Client: The target is a DUF523 domain-containing protein, or possibly one domain of it: MNILVSACLLGVCCRYDGQSKPNHNILNLIKTHNLIPICPEQLGGLETPRLPAEMQNDKVIRKDGKDVTFEYNKGATEALKIAKLFDCKIAILKEKSPSCGYKEVYDGSFSKKLIPKQGVTALLLEKNGIKVIGENSLEFLK

The starting minibinder has 74 residues: MSLEEFVKIFLEDSEKAKKEVLELARRKGKSPARVKDIKNEVDFLVNIKDDGSEEQLKRLARNTMFFILKLIKV

Folding the sequences together gives this model.
């Protein structure tokens, strides 16, 4: 099965702070699945490192107030193109990310408060029939 | 340079592949910051290759190189 994966979960240093979040259970999926790494924020033209951003209503706003909604939407579109090219039915995306969060994201106050909402890429993939899960929900790979 | 060429060079000489990918990014006018992003992606590939490449790791490297080439194009 071809699975779209947030590259930081494989060990790529592409998070906003320049770090990775490697997950050995996800990397071990190479034994039974074909993993397709992506980072929608990089695909959208955002550089590493970068200031953190949170969703505010239908926008994505950096901590310094800069509107980066265009870059997030571009990255989501490019991730969807890759998912379609590889015929991915499932994506494993980084939880809580304003791009990749599948069930919750920060509320835009930069105070570590979560709300039940999908990130920009997660929502676009779901609307296109691609199941999105997080690194702590791998039991849903069935 | 095609995806197949990058994968072949990478498996034979990962440092040569790294140099060629970074040079391609610069020729395509990518900013120094985007070139650094691409370097971080290639460094990931080098770290995995050093663990003794399996066929599964070879496929991951191929898919990662596809993503790197997309970063050069977008």
């Amino acid at each position: 099965m071809n699975i779209l994966v947030s590259a930081c979960l494989l060990g790529v240093c592409c998070r906003y702070d320049g770090q990775s979040k490697p997950n050995h259970n996800i990397l071990n999926l190479i034994k039974t699945h074909n993993l397709i790494p992506i980072c929608p924020e990089q695909l959208g033209g955002l550089e590493t490192p970068r200031l953190p951003a949170e969703m505010q209503n239908d926008k994505v706003i950096r901590k310094d107030g800069k509107d980066v909604t265009f870059e997030y939407n571009k990255g989501a579109t490019e991730a969807l193109k890759i998912a379609k090219l590889f015929d991915c039915k499932i994506a494993i995306l980084k939880e809580k990310s304003p791009s990749c969060g599948y069930k919750e994201v920060y509320d835009g106050s930069f105070s570590k408060k979560l709300i039940p909402k999908q990130g920009v890429t997660a929502l676009l993939l779901e609307k296109n029939g691609i199941k999105v899960i997080g690194e702590n929900s791998l039991e849903f790979l069935k | 340079m095609s995806l197949e060429e990058f994968v072949k060079i990478f498996l034979e000489d990962s440092e040569k592949a790294k140099k060629e990918v970074l040079e391609l990014a610069r020729r395509k006018g990518k900013s120094p910051a985007r070139v650094k992003d691409i370097k971080n992606e290639v460094d990931f590939l080098v770290n995995i290759k050093d663990d003794g490449s399996e066929e599964q790791l070879k496929r991951l490297a191929r898919n990662t190189m596809f993503f790197i080439l997309k970063l050069i194009k977008v």

Where do they meet?

Consultant: Binder helix 3 lies against target loops around Val12 and Glu47. Binder helix 4 covers a largely hydrophobic surface that includes target Ile36, Ile38, Leu43, Ile82 and Phe86. All structures and mutation effects here come from computational prediction, not measurement.

Client: What does Arg34Lys do in binder helix 3?

Consultant: Arg34 hydrogen-bonds to the backbone of target Gln42 and Leu46. With lysine, predicted binding is about the same. Lys34 bonds to the backbone of target Gly45 and rests against Gly45 and Glu47, so this loop seems to accept either cationic donor. The starting design remains the template, the running best on which each mutation is made.

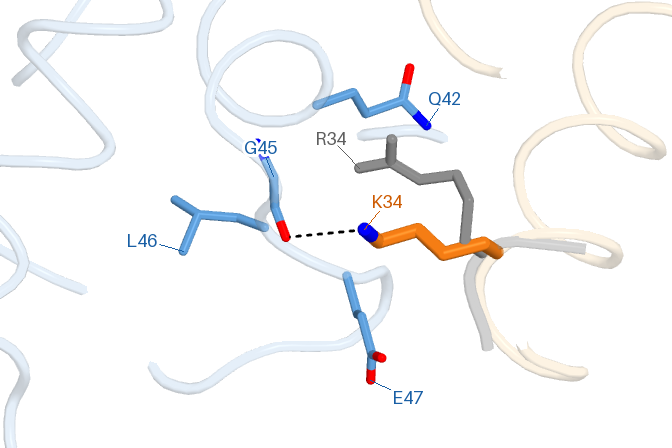
Arg34Lys, with the old side chain in gray, the new one in orange, and target Gln42, Gly45, Leu46 and Glu47 in blue. Only one of the repeated predictions is pictured each time, with dashes for its possible hydrogen bonds; only those that persist from model to model count as bonds in the text.

Client: And Val74Thr, at the binder's C-terminus?

Consultant: Val74 touches target Leu43 and Glu78, and its backbone hydrogen-bonds to target Lys74. The design comes out level in the prediction, so valine stays. Thr74 only grazes target Leu43 and Lys74, which suggests that valine's contacts contribute little.

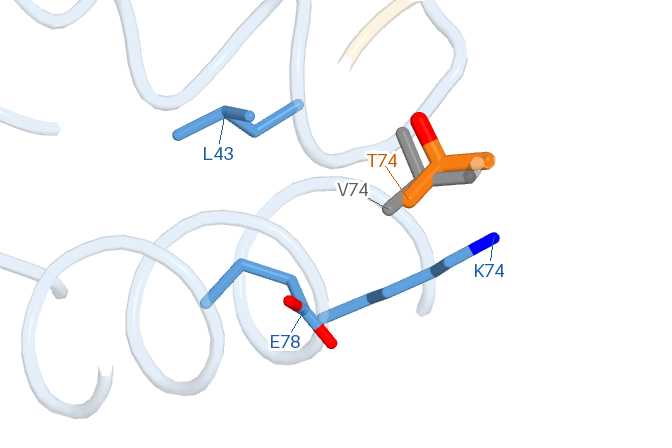
Val74Thr beside target Leu43, Lys74 and Glu78.

Client: What about Leu57Val in helix 4?

Consultant: Leu57 just brushes target Ile30. By the model, this design is about as likely to bind as the template, which stands. Val57 has no lasting target contact, and although binder Asn40 now meets target Cys13, neither difference appears to matter much.

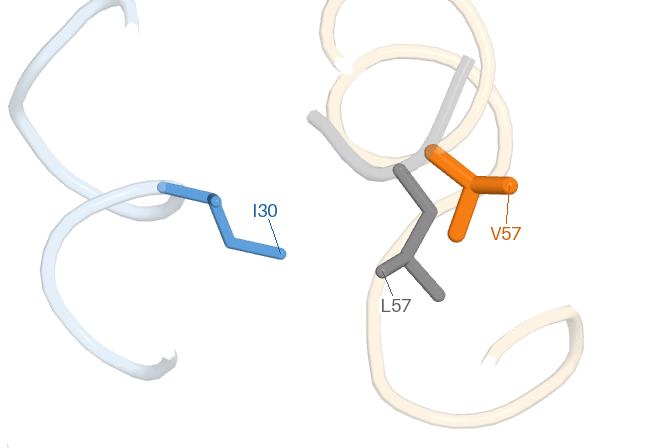
Leu57Val near target Ile30.

Client: How does Phe44Ile fare in helix 3?

Consultant: Phe44 lies over the target loop of Leu10, Gly11 and Val12. The mutation is predicted to destabilize the complex and is dropped. Ile44 touches the same residues, and binder Phe67 adds a contact with target Pro37, so the contacts alone don't explain the loss. Perhaps a beta-branched side chain fits the loop, or its own helix, less comfortably.

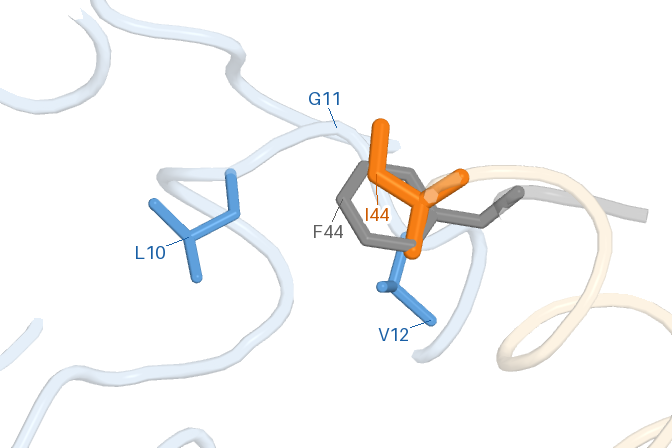
Phe44Ile with target Leu10, Gly11 and Val12.

Client: What happens with Val74Gln?

Consultant: The template still has valine against target Leu43 and Glu78, with its backbone bond to target Lys74. Glutamine comes out ahead in the prediction, and this design becomes the template. Gln74 rests on target Leu43 and hydrogen-bonds to its backbone, while binder Asn40 meets target Cys13. The likely advantage is reach: glutamine can place a polar group on backbone that the shorter threonine does not engage.

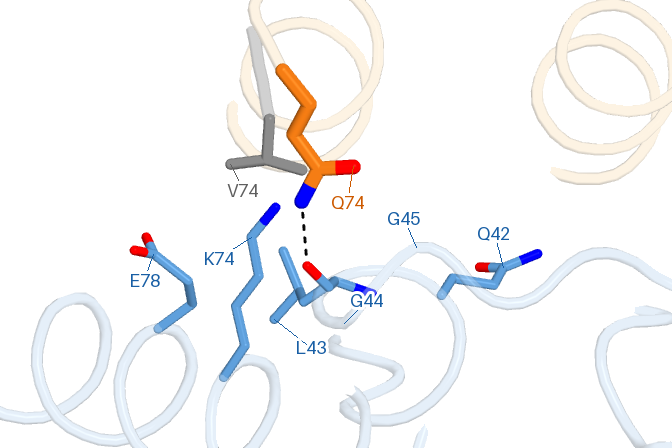
Val74Gln among target Gln42, Leu43, Lys74 and Glu78.

Client: And Asn63Glu, in helix 4?

Consultant: Asn63 sits along a target strand, hydrogen-bonding to Asn34 and the backbone of Leu35 and touching Ile36. Predicted binding is weaker, so asparagine stays. Glu63 keeps the bond to target Asn34 and contacts target Ile36 and Phe86, but the backbone bond is gone. An amide can both donate and accept hydrogen bonds, whereas a carboxylate only accepts. That difference, or a charge beside hydrophobic residues, may account for the cost.

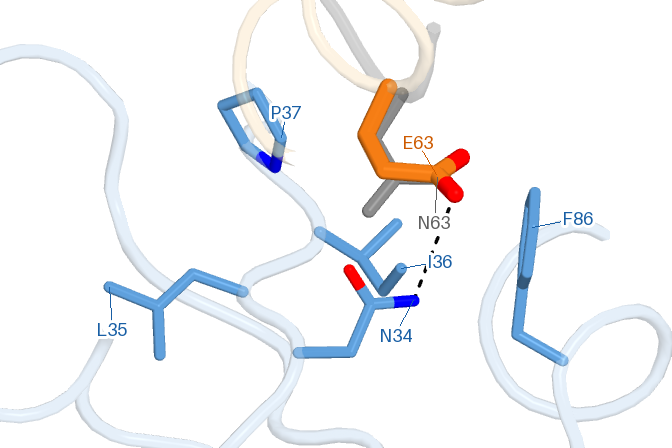
Asn63Glu alongside target Asn34, Leu35, Ile36 and Phe86.

Client: What does Glu41Trp do in helix 3?

Consultant: Glu41 contacts only target Val12. Tryptophan is predicted to stabilize the complex and joins Gln74 in the template. Trp41 spreads across target Ala7, Val12, Pro37 and Ile38 and hydrogen-bonds to target Gln42. Some helix 4 contacts shift too. The gain plausibly comes from replacing a charge with a hydrophobic group in a mostly nonpolar patch.

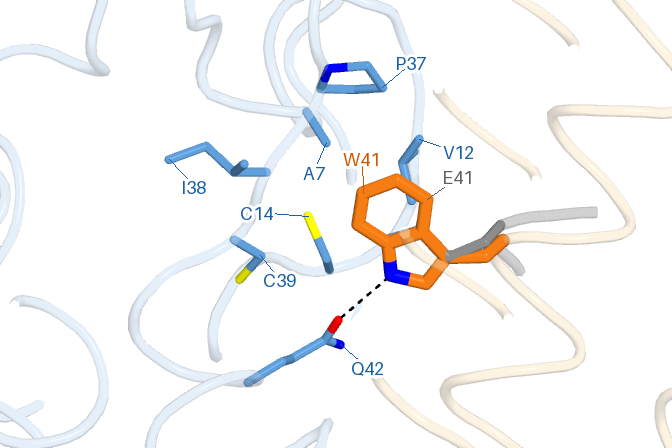
Glu41Trp amid target Ala7, Val12, Pro37, Ile38 and Gln42.

Client: How about Phe67Ile, in helix 4?

Consultant: In this template, Phe67 lies against target Ile38, Cys39, Leu43 and Ile82. The prediction hardly moves, and phenylalanine is retained. Ile67 keeps only target Ile82, and several contacts elsewhere disappear. Binder Leu71 regains target Leu43, which might compensate, but the contacts don't fully explain the tolerance.

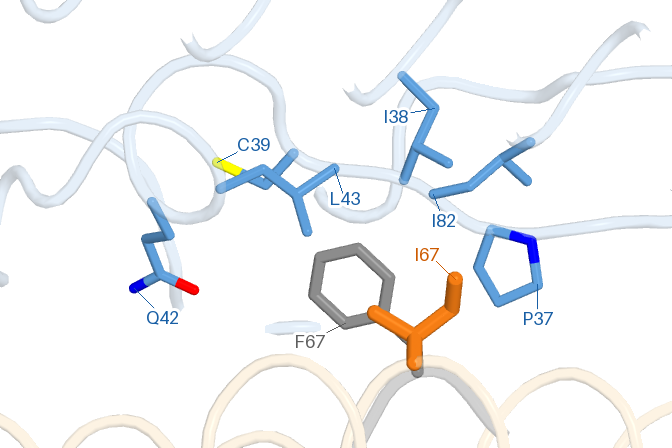
Phe67Ile with target Ile38, Cys39, Leu43 and Ile82.

Client: What comes of Leu57Ala?

Consultant: Leu57 has only its glancing contact with target Ile30. Predicted binding is essentially unchanged, and the template is kept. Ala57 skims the same residue, and binder Gln56 gains a bond to the backbone of target Lys31. Leucine's bulk appears dispensable here.

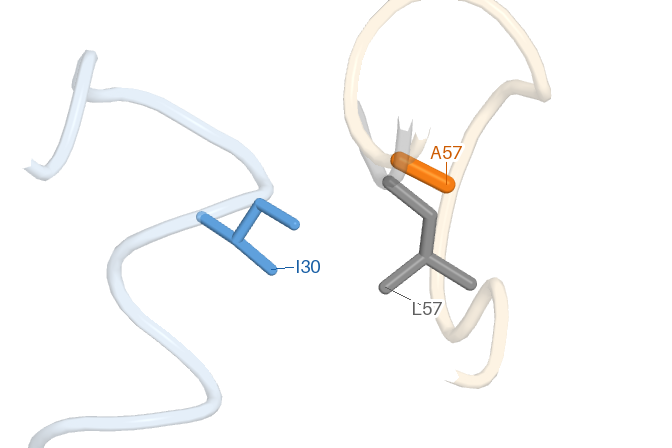
Leu57Ala near target Ile30.

Client: And Arg59Asn, on the same helix?

Consultant: Arg59 lightly touches target Ile30, His33 and Asn34. This design is neither ahead nor behind in the prediction, so arginine stays. Asn59 only grazes target Asn34, and such loose contacts probably leave little to lose.

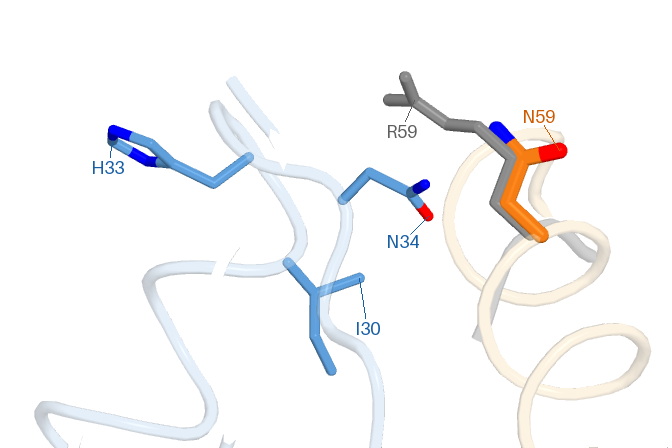
Arg59Asn beside target Ile30, His33 and Asn34.

Client: What about Asn40Asp in helix 3?

Consultant: Asn40 rests on target Cys13 and hydrogen-bonds to its backbone. The model finds binding about equally likely, and the template stands. Asp40 still touches that cysteine but loses the bond, and helix 4 sheds some packing. The bond seems to be worth little on balance.

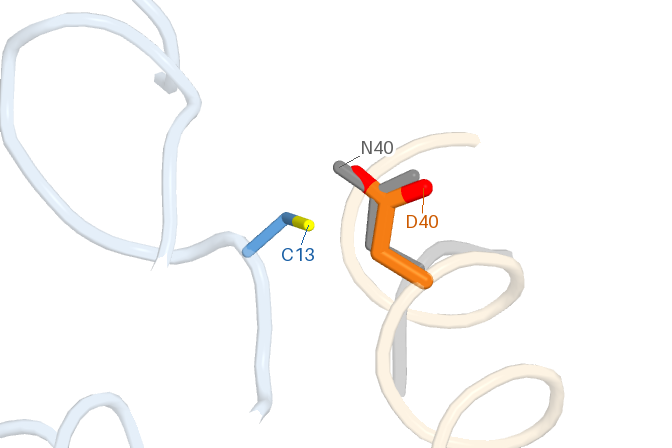
Asn40Asp next to target Cys13.

Client: How does Leu57Tyr compare?

Consultant: Leu57, again, is at the fringe of target Ile30. The complex is predicted to be about as stable as before, so tyrosine is not adopted. Tyr57 finds no consistent partner on the target. With valine, alanine and tyrosine all neutral, this position probably lies outside the working interface.

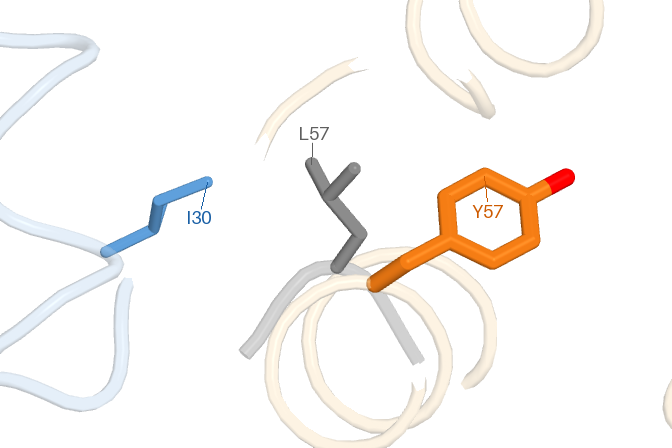
Leu57Tyr near target Ile30.

Client: And Gly52Leu, in the loop before helix 4?

Consultant: Gly52 makes no sustained contact with the target. With leucine, the design is more likely to bind, by the model, and becomes the template, carrying Trp41 and Gln74 along. Leu52 settles against target Ile30, although binder Leu60, Phe67 and Lys70 each give up some packing. Covering that hydrophobic side chain may extend the interface, and replacing glycine may also stiffen the loop.

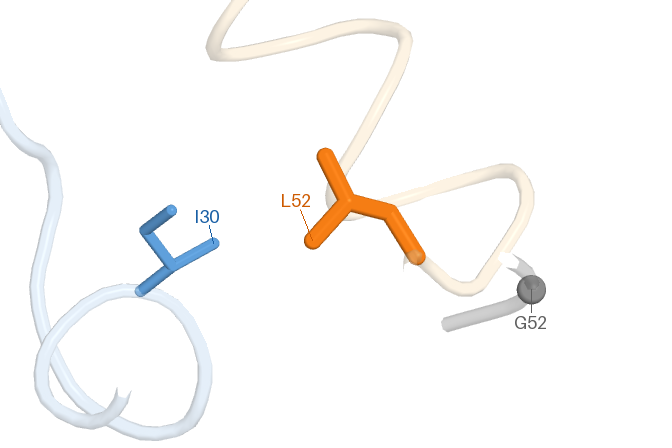
Gly52Leu with target Ile30.

Client: What does Phe44Leu do?

Consultant: Phe44 still covers target Leu10, Gly11 and Val12. Predicted binding holds steady, and the template keeps phenylalanine. Leu44 retains target Leu10 and Val12, while a few contacts elsewhere lapse. An aromatic ring therefore seems unnecessary. Isoleucine's setback may reflect its branching, though that comparison uses an earlier template.

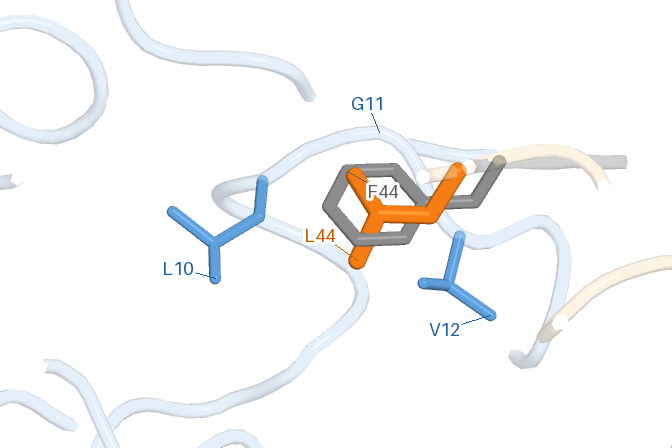
Phe44Leu against target Leu10, Gly11 and Val12.

Client: And Trp41Leu?

Consultant: Trp41 spans target Ala7, Val12, Pro37 and Ile38 and bonds to target Gln42. The two designs come out about even in the prediction, so tryptophan stays. Leu41 touches only target Val12, while binder Leu71 picks up target Leu43. Tryptophan's advantage over glutamate may thus owe more to removing the charge than to its extra contacts.

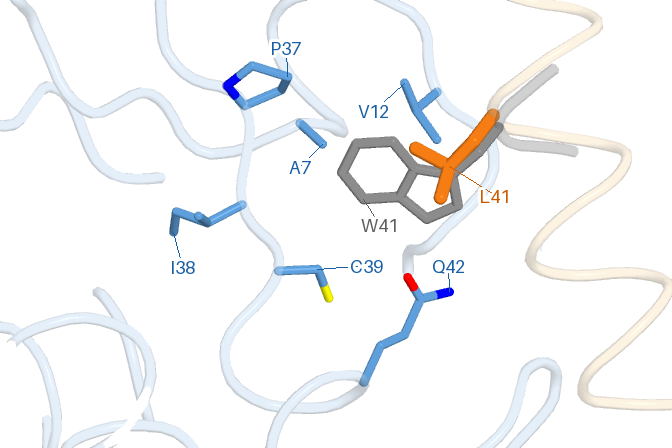
Trp41Leu among target Ala7, Val12, Pro37, Ile38 and Gln42.

Client: What does Asn40Asp do with Leu52 in place?

Consultant: Asn40 has the same packing and backbone bond with target Cys13. Once more, predicted binding is little changed and asparagine is kept. Asp40 preserves the contact without the bond, supporting the inference that this bond is optional.

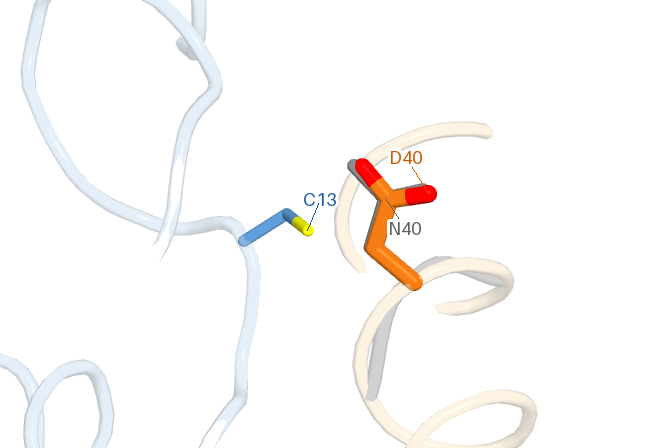
Asn40Asp beside target Cys13.

Client: How about Trp41Tyr?

Consultant: Trp41 has its nonpolar patch, target Ala7, Val12, Pro37 and Ile38, plus the bond to target Gln42. Tyrosine roughly ties with it in the prediction and is not carried forward. Tyr41 keeps target Ala7, Val12 and the Gln42 bond, though the salt bridge from binder Lys70 to target Glu78 is lost. The patch apparently accepts several uncharged, largely hydrophobic side chains.

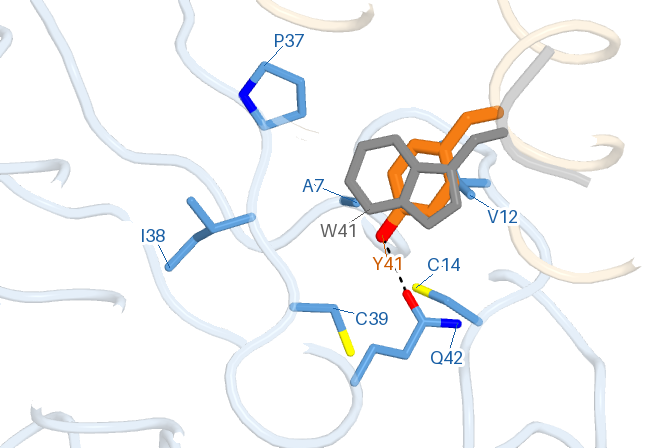
Trp41Tyr with target Ala7, Val12, Pro37, Ile38 and Gln42.

Client: Which design ranks highest overall?

Consultant: The one combining Glu41Trp, Gly52Leu and Val74Gln. It comes out far ahead of the start in the prediction, and its interface is modelled with confidence. Its sequence is: MSLEEFVKIFLEDSEKAKKEVLELARRKGKSPARVKDIKNWVDFLVNIKDDLSEEQLKRLARNTMFFILKLIKQ

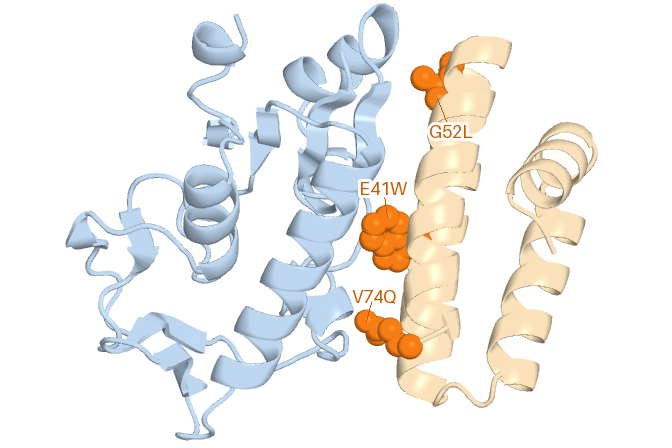
The whole complex, with the target in pale blue, the binder in pale orange, and binder Trp41, Leu52 and Gln74 as orange spheres.

Client: So what does this target want from a binder?

Consultant: The predictions favor hydrophobic cover combined with hydrogen bonds to the target's backbone. At binder position 41, they favor an uncharged, hydrophobic side chain by target Val12, with tryptophan, tyrosine and leucine faring alike. Position 44 takes phenylalanine or leucine, and leucine at 52 reaches target Ile30. Amides are preferred at 63 and 74, where asparagine and glutamine bond to the backbone of target Leu35 and Leu43, respectively.

The modelled interface also includes binder Ser31 and Asp37 at target Glu47 and Thr48, binder Phe66 on target Ile82, Leu85 and Phe86, and binder Lys70 paired with target Glu78, though no mutation tests them. Binder positions 34, 40, 57, 59 and 67 tolerate the substitutions tried. What the predictions disfavor is glutamate at 41 or 63 and isoleucine at 44.